# Tuning a nanobody against a FeoA-like domain

The target is a ferrous iron transporter FeoA-like domain-containing protein from Bacillota, or possibly one domain of it. The binding site spans a helical stretch and neighboring loops and strands. Our binder is a 120-residue nanobody.

Target sequence: MKTLEQLNIGDKMIVKNLSKESTVRRRLLDMGITPGVSLEVTGKAPFGDPIEILVRGYKLSLRKNEAESVMGE

Starting nanobody: QVQLQESGGGLVQPGGSLRLSCAASGSVSGIILMGWYRQAPGKQREQVATINSIGTPYYADSVKGRFTISRDNAKNTVYLQMNSLKPEDTAVYYCNALSLIGEDTVEESWGQGTQVTVSS

Backbone model:
Amino acid sequence: MKTLEQLNIGDKMIVKNLSKESTVRRRLLDMGITPGVSLEVTGKAPFGDPIEILVRGYKLSLRKNEAESVMGE
Amino acid sequence: QVQLQESGGGLVQPGGSLRLSCAASGSVSGIILMGWYRQAPGKQREQVATINSIGTPYYADSVKGRFTISRDNAKNTVYLQMNSLKPEDTAVYYCNALSLIGEDTVEESWGQGTQVTVSS
């Protein structure tokens, strides 16, 4: 089990869990980052903020704390 | 369960416009995303435009600037305004809804599809 923040460009993940912190969790759900979804890291700044991903056919830019709150395999 | 009813497809000349509608019914309070996917003959289904419950849209690069997704929360309906249509936009357009059931369960619902044909 890894966090999204731990992935490198080109890596893929199937999301298993989201943070229980309600504000971050809701923001992730509203972006389409849900349990069961697959995603791919398409860009990553040197310190891991922001992180660009492809999910559901569209690209998202995530802050480091948002990426740390997404867990999967 | 969520049921989706699509309308608004048809035949239009290049450069023309169409407006698709998708009305959601059933267990609509759990919907977190709604939107449109399309599938042309011999191609994989692709995302076109998606909108979340607070009105934030997400577009495929190929339609940015030409298509606009919007939502009427009172009617649980999403609209896709398609302008400057090209022959490459010809496809069956499917409405999609993503619902959160409880805390961790996600349910996906699909409409029957509506044909959009862009031809001279």

Numbering runs sequentially along each chain, not by an antibody scheme. Both chains have a Tyr58, so watch whose it is. Every structure here, and every verdict on whether binding rises, falls or holds, is computed rather than measured.

Initially, the nanobody's CDR1 touches target Leu29 and Gly32, CDR2 meets Asp30, Tyr58 and Leu60, and CDR3 reaches Arg25, Leu29, Thr34 and Arg56. Mutations are always in the binder, and each design builds on the running best, beginning with this sequence.

## Design 1: Thr50Leu/Tyr58Phe

In CDR2, Thr50 grazes target Tyr58, while binder Tyr58 rests against target Tyr58 and Leu60. After Thr50Leu/Tyr58Phe, the binder is predicted to hold on far more loosely than the starting design does.

Leu50 packs against target Tyr58 and Phe58 adds target Met31, while binder Leu33 leaves target Gly32. These modest changes do not explain so large a drop.

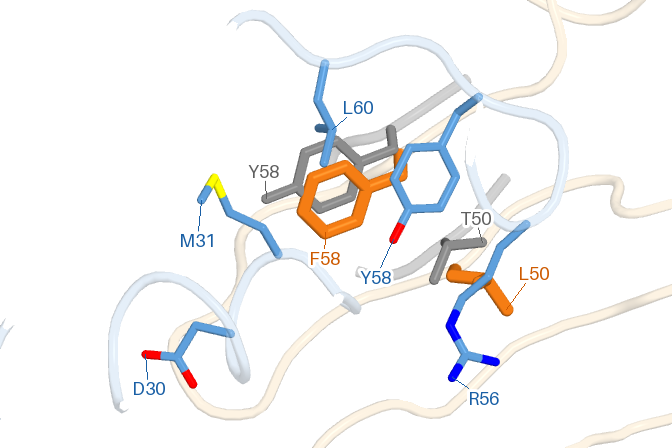
Thr50Leu/Tyr58Phe near target Met31, Tyr58 and Leu60, with old side chains gray, new ones orange and target residues blue. Throughout, dashed lines are the polar contacts of just the one model drawn; the text counts only contacts that most of the models share.

## Design 2: Leu33Pro/Leu100Val

Leu33 in CDR1 lies against target Gly32, and Leu100 in CDR3 against target Leu29. Given Leu33Pro/Leu100Val, the model expects diminished binding.

The pose shifts: Pro33 meets target Arg56, Val100 only skims Leu29, and binder framework residue Gln47 loses its contacts. Valine may be too short, or proline may constrain the loop.

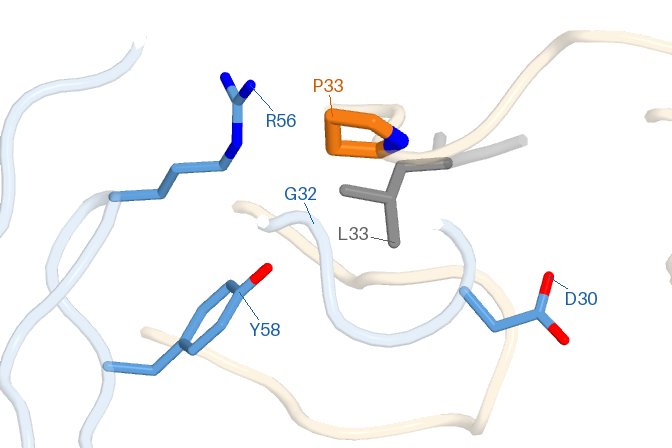
Leu33Pro beside target Gly32 and Arg56.

## Design 3: Ser53Asn/Asp104Leu

Ser53 in CDR2 brushes target Arg26 and Asp30, and Asp104 in CDR3 forms a salt bridge with target Arg25. Ser53Asn/Asp104Leu may render the binder more potent, according to the prediction, and it becomes the running best.

In a shifted pose, Asn53 hydrogen-bonds to target Asp30 through both backbone and side chain, and Leu104 settles against target Asn17 and Pro35. Binder Asn52 gains a hydrogen bond to the target's Met31 backbone. Together, these contacts plausibly outweigh the salt bridge, since exposed charge pairs compete with water.

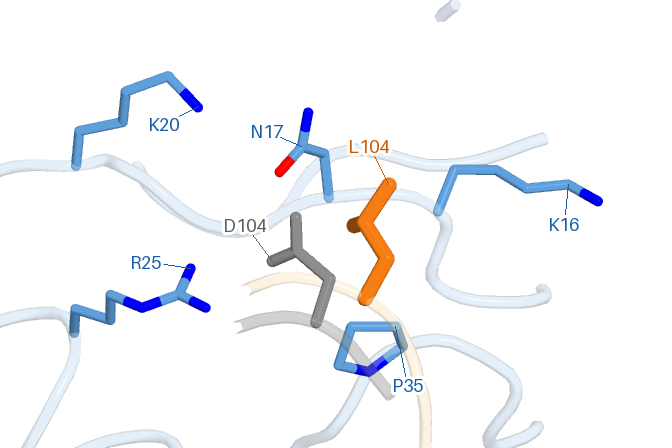
Asp104Leu among target Asn17, Arg25 and Pro35.

## Design 4: Asn52Thr/Tyr58Gln

Asn52 now packs against and hydrogen-bonds to both target Met31 and Tyr58, while binder Tyr58 covers target Gly57. After Asn52Thr/Tyr58Gln, the predicted affinity is much lower.

No reliable pose emerges. Losing the amide at 52 or the ring at 58 could be responsible.

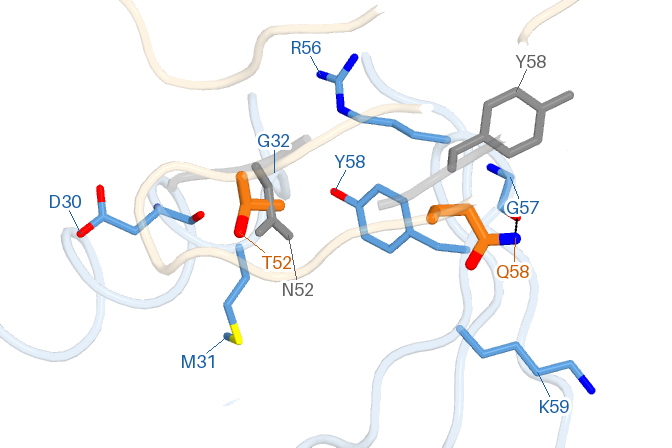
Asn52Thr/Tyr58Gln with target Met31, Gly57 and Tyr58.

## Design 5: Asn52Leu/Val106Lys

Asn52 links target Met31 and Tyr58, while Val106 in CDR3 lightly touches target Thr34 and Pro35. The computed annotation for this pair is strongly affinity-reducing.

Leu52 packs against target Met31, Tyr58 and Leu60, but its side chain cannot hydrogen-bond. Lys106 brings positive charge close to target Arg56, and binder Glu103 loses its backbone hydrogen bond to target Arg25. Lost bonds and repulsion may both contribute.

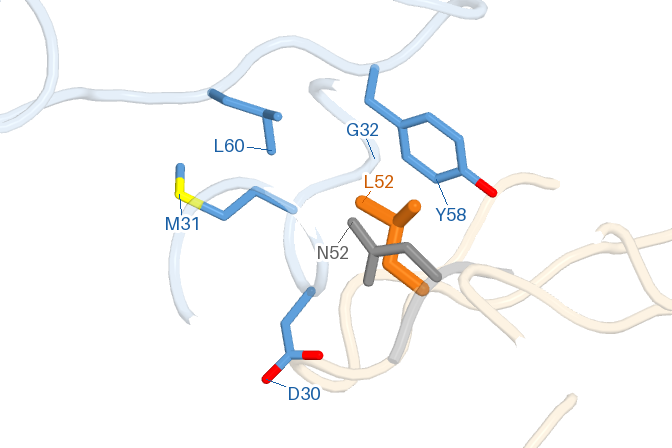
Asn52Leu near target Met31, Tyr58 and Leu60.

## Design 6: Tyr58Leu/Gly102Ser

Binder Tyr58 sits on target Gly57, and Gly102 in CDR3 grazes target Arg25. With these mutations, the modelled binder grips far more loosely than the running best does.

Leu58 touches target Gly57 and Tyr58, Ser102 finds no stable partner, and binder Asn52 loses target Tyr58. A flat ring may suit the glycine surface better, or CDR3 may need its own glycine's flexibility.

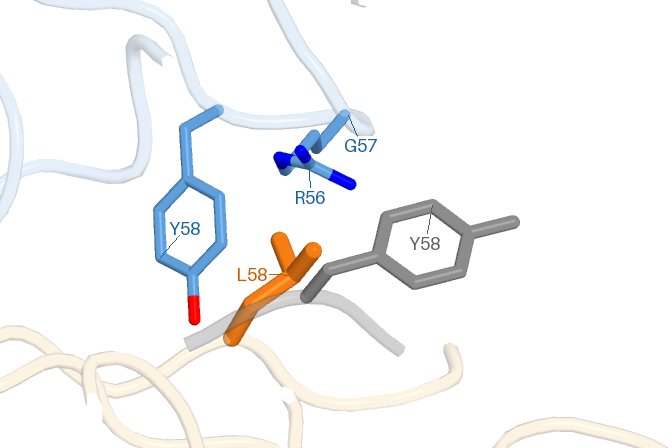
Tyr58Leu beside target Arg56, Gly57 and Tyr58.

## Design 7: Asn52Tyr/Tyr58Gln

The residues replaced are Asn52, bonded to target Met31 and Tyr58, and binder Tyr58, over target Gly57. Given this pair, the model expects sharply diminished binding.

The complex cannot be placed with confidence. Tyrosine may crowd position 52, though Gln58, shared with design 4, is equally suspect.

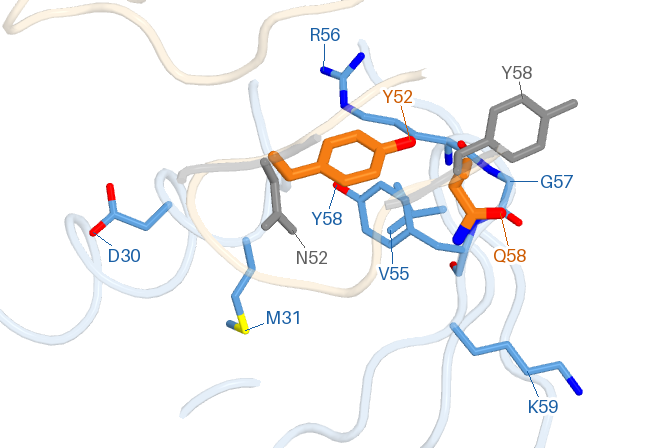
Asn52Tyr/Tyr58Gln laid onto the earlier design's pose, near target Met31, Gly57 and Tyr58.

## Design 8: Thr56Gln/Leu104Asp

Thr56 in CDR2 leans on target Tyr58, and Leu104 on target Asn17 and Pro35. These mutations are predicted to render the binder far less potent.

Gln56 hydrogen-bonds to the target's Lys59 backbone, and Asp104 restores the salt bridge to target Arg25. The new polar contacts apparently fail to repay the lost packing, though neither mutation is tested alone.

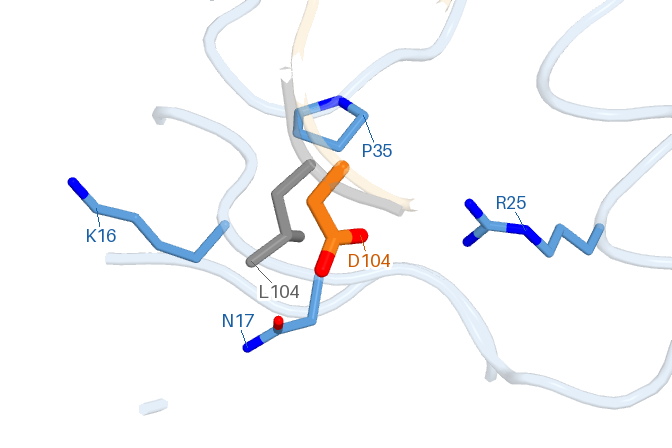
Leu104Asp among target Asn17, Arg25 and Pro35.

## Design 9: Ile32Leu/Tyr58Phe

Ile32 in CDR1 contacts target Leu29 and Thr34, and binder Tyr58 contacts target Gly57. After Ile32Leu/Tyr58Phe, the predicted affinity is higher, making this the running best.

Both new residues keep the same partners, so the contacts leave the gain unexplained. A subtly better hydrophobic fit is possible.

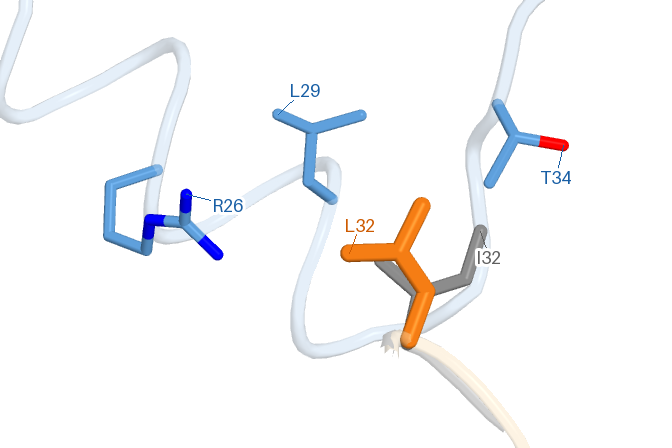
Ile32Leu beside target Leu29 and Thr34.

## Design 10: Leu32Trp/Thr56Asp

Leu32 nestles against target Leu29 and Thr34, and Thr56 against target Tyr58. The computed annotation here is heavily affinity-reducing.

The binder adopts a different pose, in which Trp32 still reaches target Leu29 and Thr34 but Asp56 makes no lasting contact. The bulky indole may force the move, and aspartate is probably a poor partner for an aromatic face.

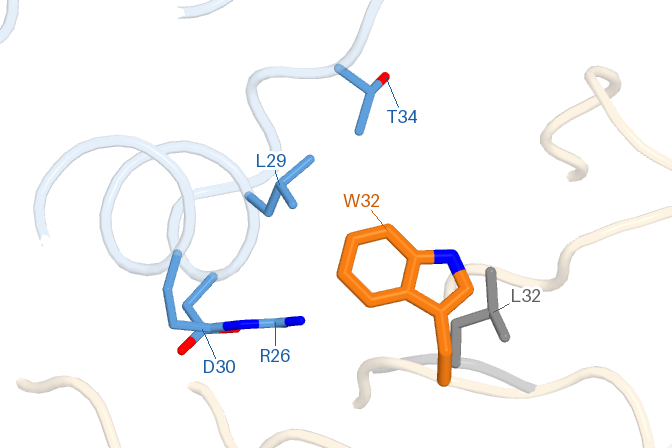
Leu32Trp near target Leu29 and Thr34, with the old binder laid onto the new pose.

## Design 11: Leu33Tyr/Leu104Ala

Leu33 now packs against target Arg56, and Leu104 against target Asn17 and Pro35. After Leu33Tyr/Leu104Ala, the binder is expected to hold on much more loosely than the running best does.

Tyr33 adds a hydrogen bond to target Arg56, but Ala104 scarcely reaches Pro35, and binder Leu32 leaves target Thr34. Like design 8, this suggests that leucine's hydrophobic bulk matters at 104, although Tyr33 could also be costly.

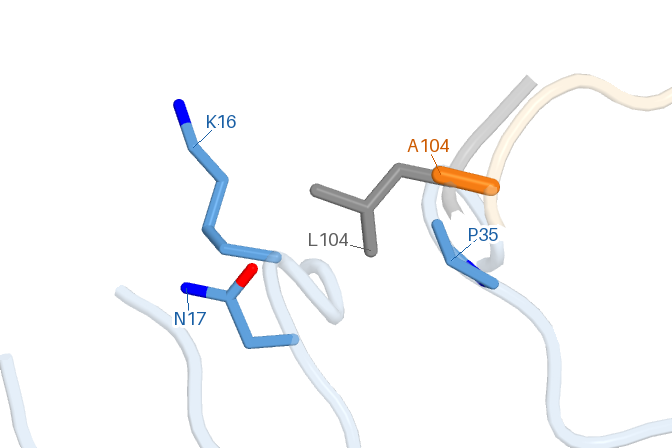
Leu104Ala near target Asn17 and Pro35.

## Design 12: Asn52Glu/Leu100Trp

Asn52 bonds to target Met31 and Tyr58, and Leu100 touches target Leu29. Given these mutations, the model expects greatly diminished binding.

There is no dependable pose to inspect. Glutamate cannot donate a side-chain hydrogen bond and may repel target Asp30, while tryptophan may be too large at 100.

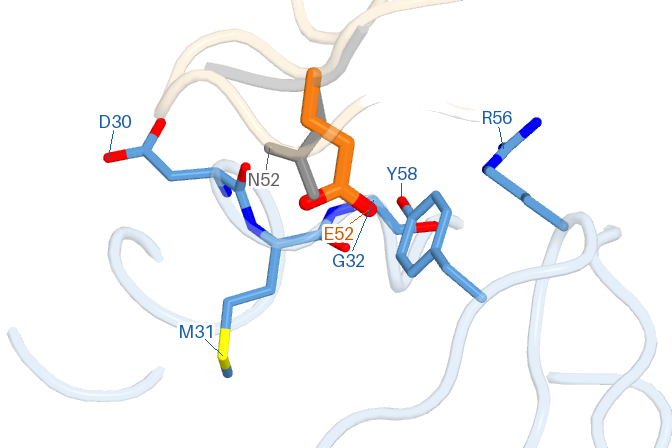
Asn52Glu laid onto the earlier design's pose, near target Asp30, Met31 and Tyr58.

## Design 13: Asn52Leu/Phe58Glu

Asn52 spans target Met31 and Tyr58, and Phe58 covers target Gly57. By prediction, this pair may render the binder far less potent.

Leu52 keeps the packing without the hydrogen bonds, and Glu58 touches target Gly57 and Tyr58. Binder Thr50 and Thr56 gain hydrogen bonds to target Tyr58, but Asn53 loses its backbone bond to target Asp30. The rearranged network seems a poor substitute.

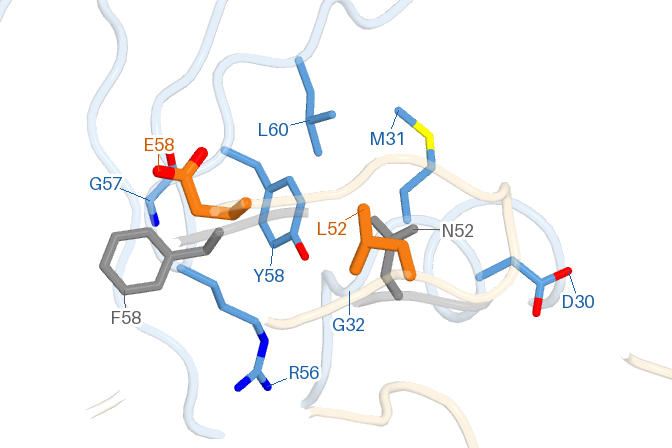
Asn52Leu/Phe58Glu with target Met31, Gly57 and Tyr58.

## Design 14: Thr50Leu/Tyr59Phe

Neither Thr50 nor Tyr59, both in CDR2, holds a consistent target contact. After Thr50Leu/Tyr59Phe, the computed affinity is higher, and this design carries forward as the running best.

Leu50 only brushes target Arg56 and Tyr58, and Phe59 stays out of contact. Binder Leu33 regains target Gly32, while Leu32 leaves target Thr34. Little here explains the gain. Notice that both mutations from design 1 now sit in the running best, so their effect apparently depends on the surrounding sequence and pose.

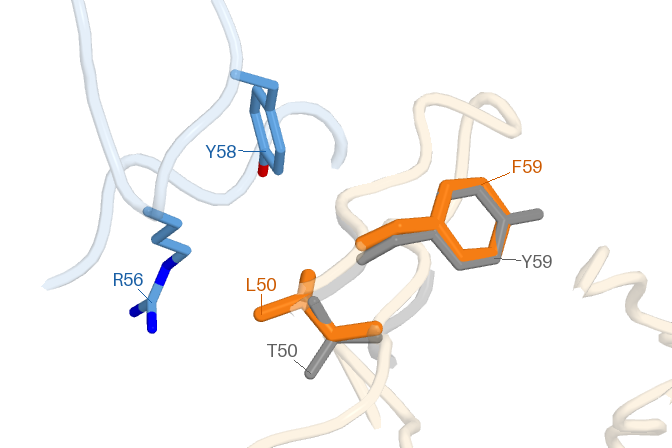
Thr50Leu/Tyr59Phe with target Arg56 and Tyr58.

## Design 15: Leu33Gln/Asn52Arg

Leu33 rests on target Gly32 and Arg56, and Asn52 bonds to target Met31 and Tyr58. The predicted annotation is strongly affinity-reducing.

Gln33 makes only glancing contact. Arg52 keeps a hydrogen bond to the target's Met31 backbone but not to Tyr58, and binder Thr56, Glu103 and Leu104 all lose contacts. The long arginine may unsettle the wider interface.

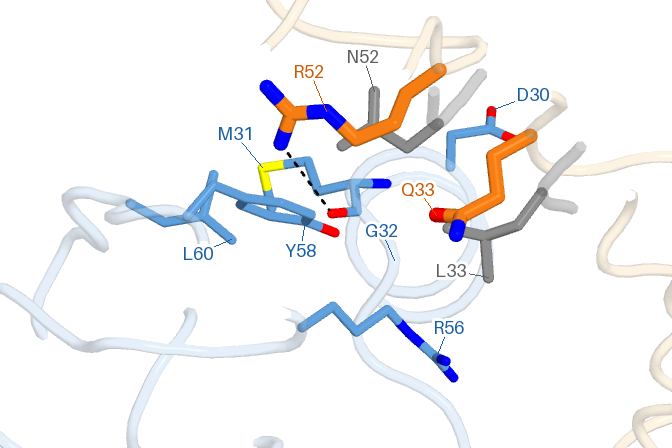
Leu33Gln/Asn52Arg near target Met31, Gly32, Arg56 and Tyr58.

## Design 16: Asn52Ser/Leu98Phe

Asn52 ties together target Met31 and Tyr58, while Leu98 in CDR3 skims target Thr34 and Arg56. After these mutations, the binder is predicted to hold on far more loosely than the running best does.

Phe98 just brushes target Arg56, and Ser52 merely grazes target Asp30, Met31 and Tyr58. Serine is polar but probably too short to make asparagine's bonds, though Phe98 may share the blame.

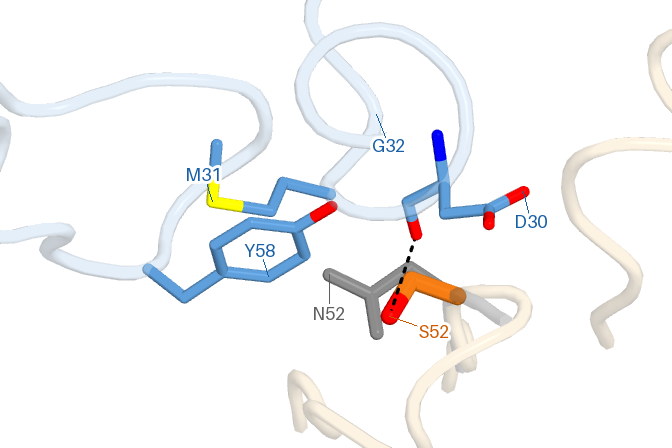
Asn52Ser beside target Asp30, Met31 and Tyr58.

## Design 17: Leu32Asn/Asn52Leu

Leu32 contacts target Leu29, and Asn52 bonds to target Met31 and Tyr58. Given this exchange, the model expects severely diminished binding.

No trustworthy pose results. The swap likely mismatches both spots, putting an amide against a hydrophobic residue and a hydrocarbon against hydrogen-bonding partners.

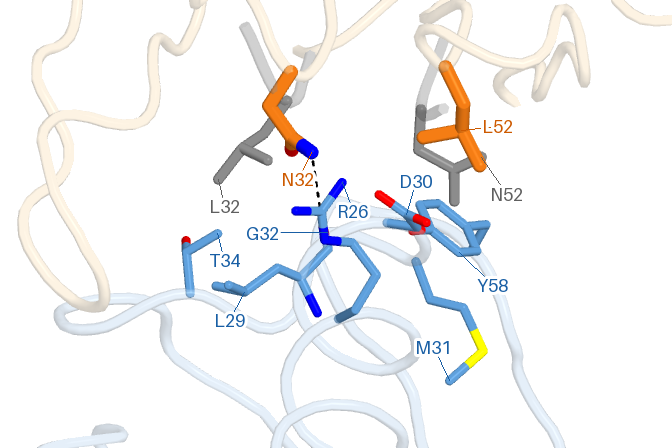
Leu32Asn/Asn52Leu with target Leu29, Met31 and Tyr58.

## What this target wants

The overall best is design 14, carrying Ile32Leu/Thr50Leu/Ser53Asn/Tyr58Phe/Tyr59Phe/Asp104Leu. It is predicted to bind far better than the start, with a confidently modelled interface.

Final nanobody: QVQLQESGGGLVQPGGSLRLSCAASGSVSGILLMGWYRQAPGKQREQVALINNIGTPFFADSVKGRFTISRDNAKNTVYLQMNSLKPEDTAVYYCNALSLIGELTVEESWGQGTQVTVSS

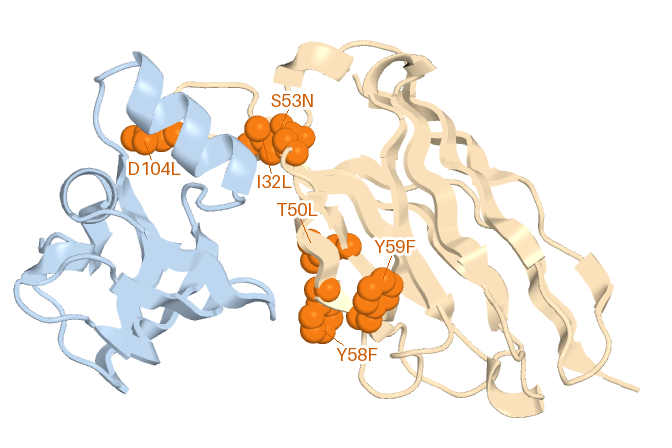
The final complex, with the target pale blue, the binder pale orange and side chains that differ from the start as orange spheres.

Because mutations come in pairs, individual preferences are inferences. The predictions favor a polar core in CDR2: Asn52 hydrogen-bonding to the target's Met31 backbone and Tyr58, and Asn53 to target Asp30. Every design that replaces Asn52, whether with a small, hydrophobic, aromatic or charged residue, fares far worse.

Around that core, they favor medium-sized hydrophobic side chains: binder Leu32 and Leu100 on target Leu29, Leu33 on target Gly32 and Arg56, Ile54 on target Asp30 and Met31, and Leu104 on target Asn17 and Pro35. The binder's Phe58 ring covers target Gly57, its Thr56 supports target Tyr58, and its Glu103 backbone bonds to target Arg25.

The predictions argue against tryptophan at binder positions 32 or 100, losing the ring at 58, shrinking or charging 104, and placing positive charge near target Arg56. They also discourage giving up snug packing for an extra salt bridge or hydrogen bond.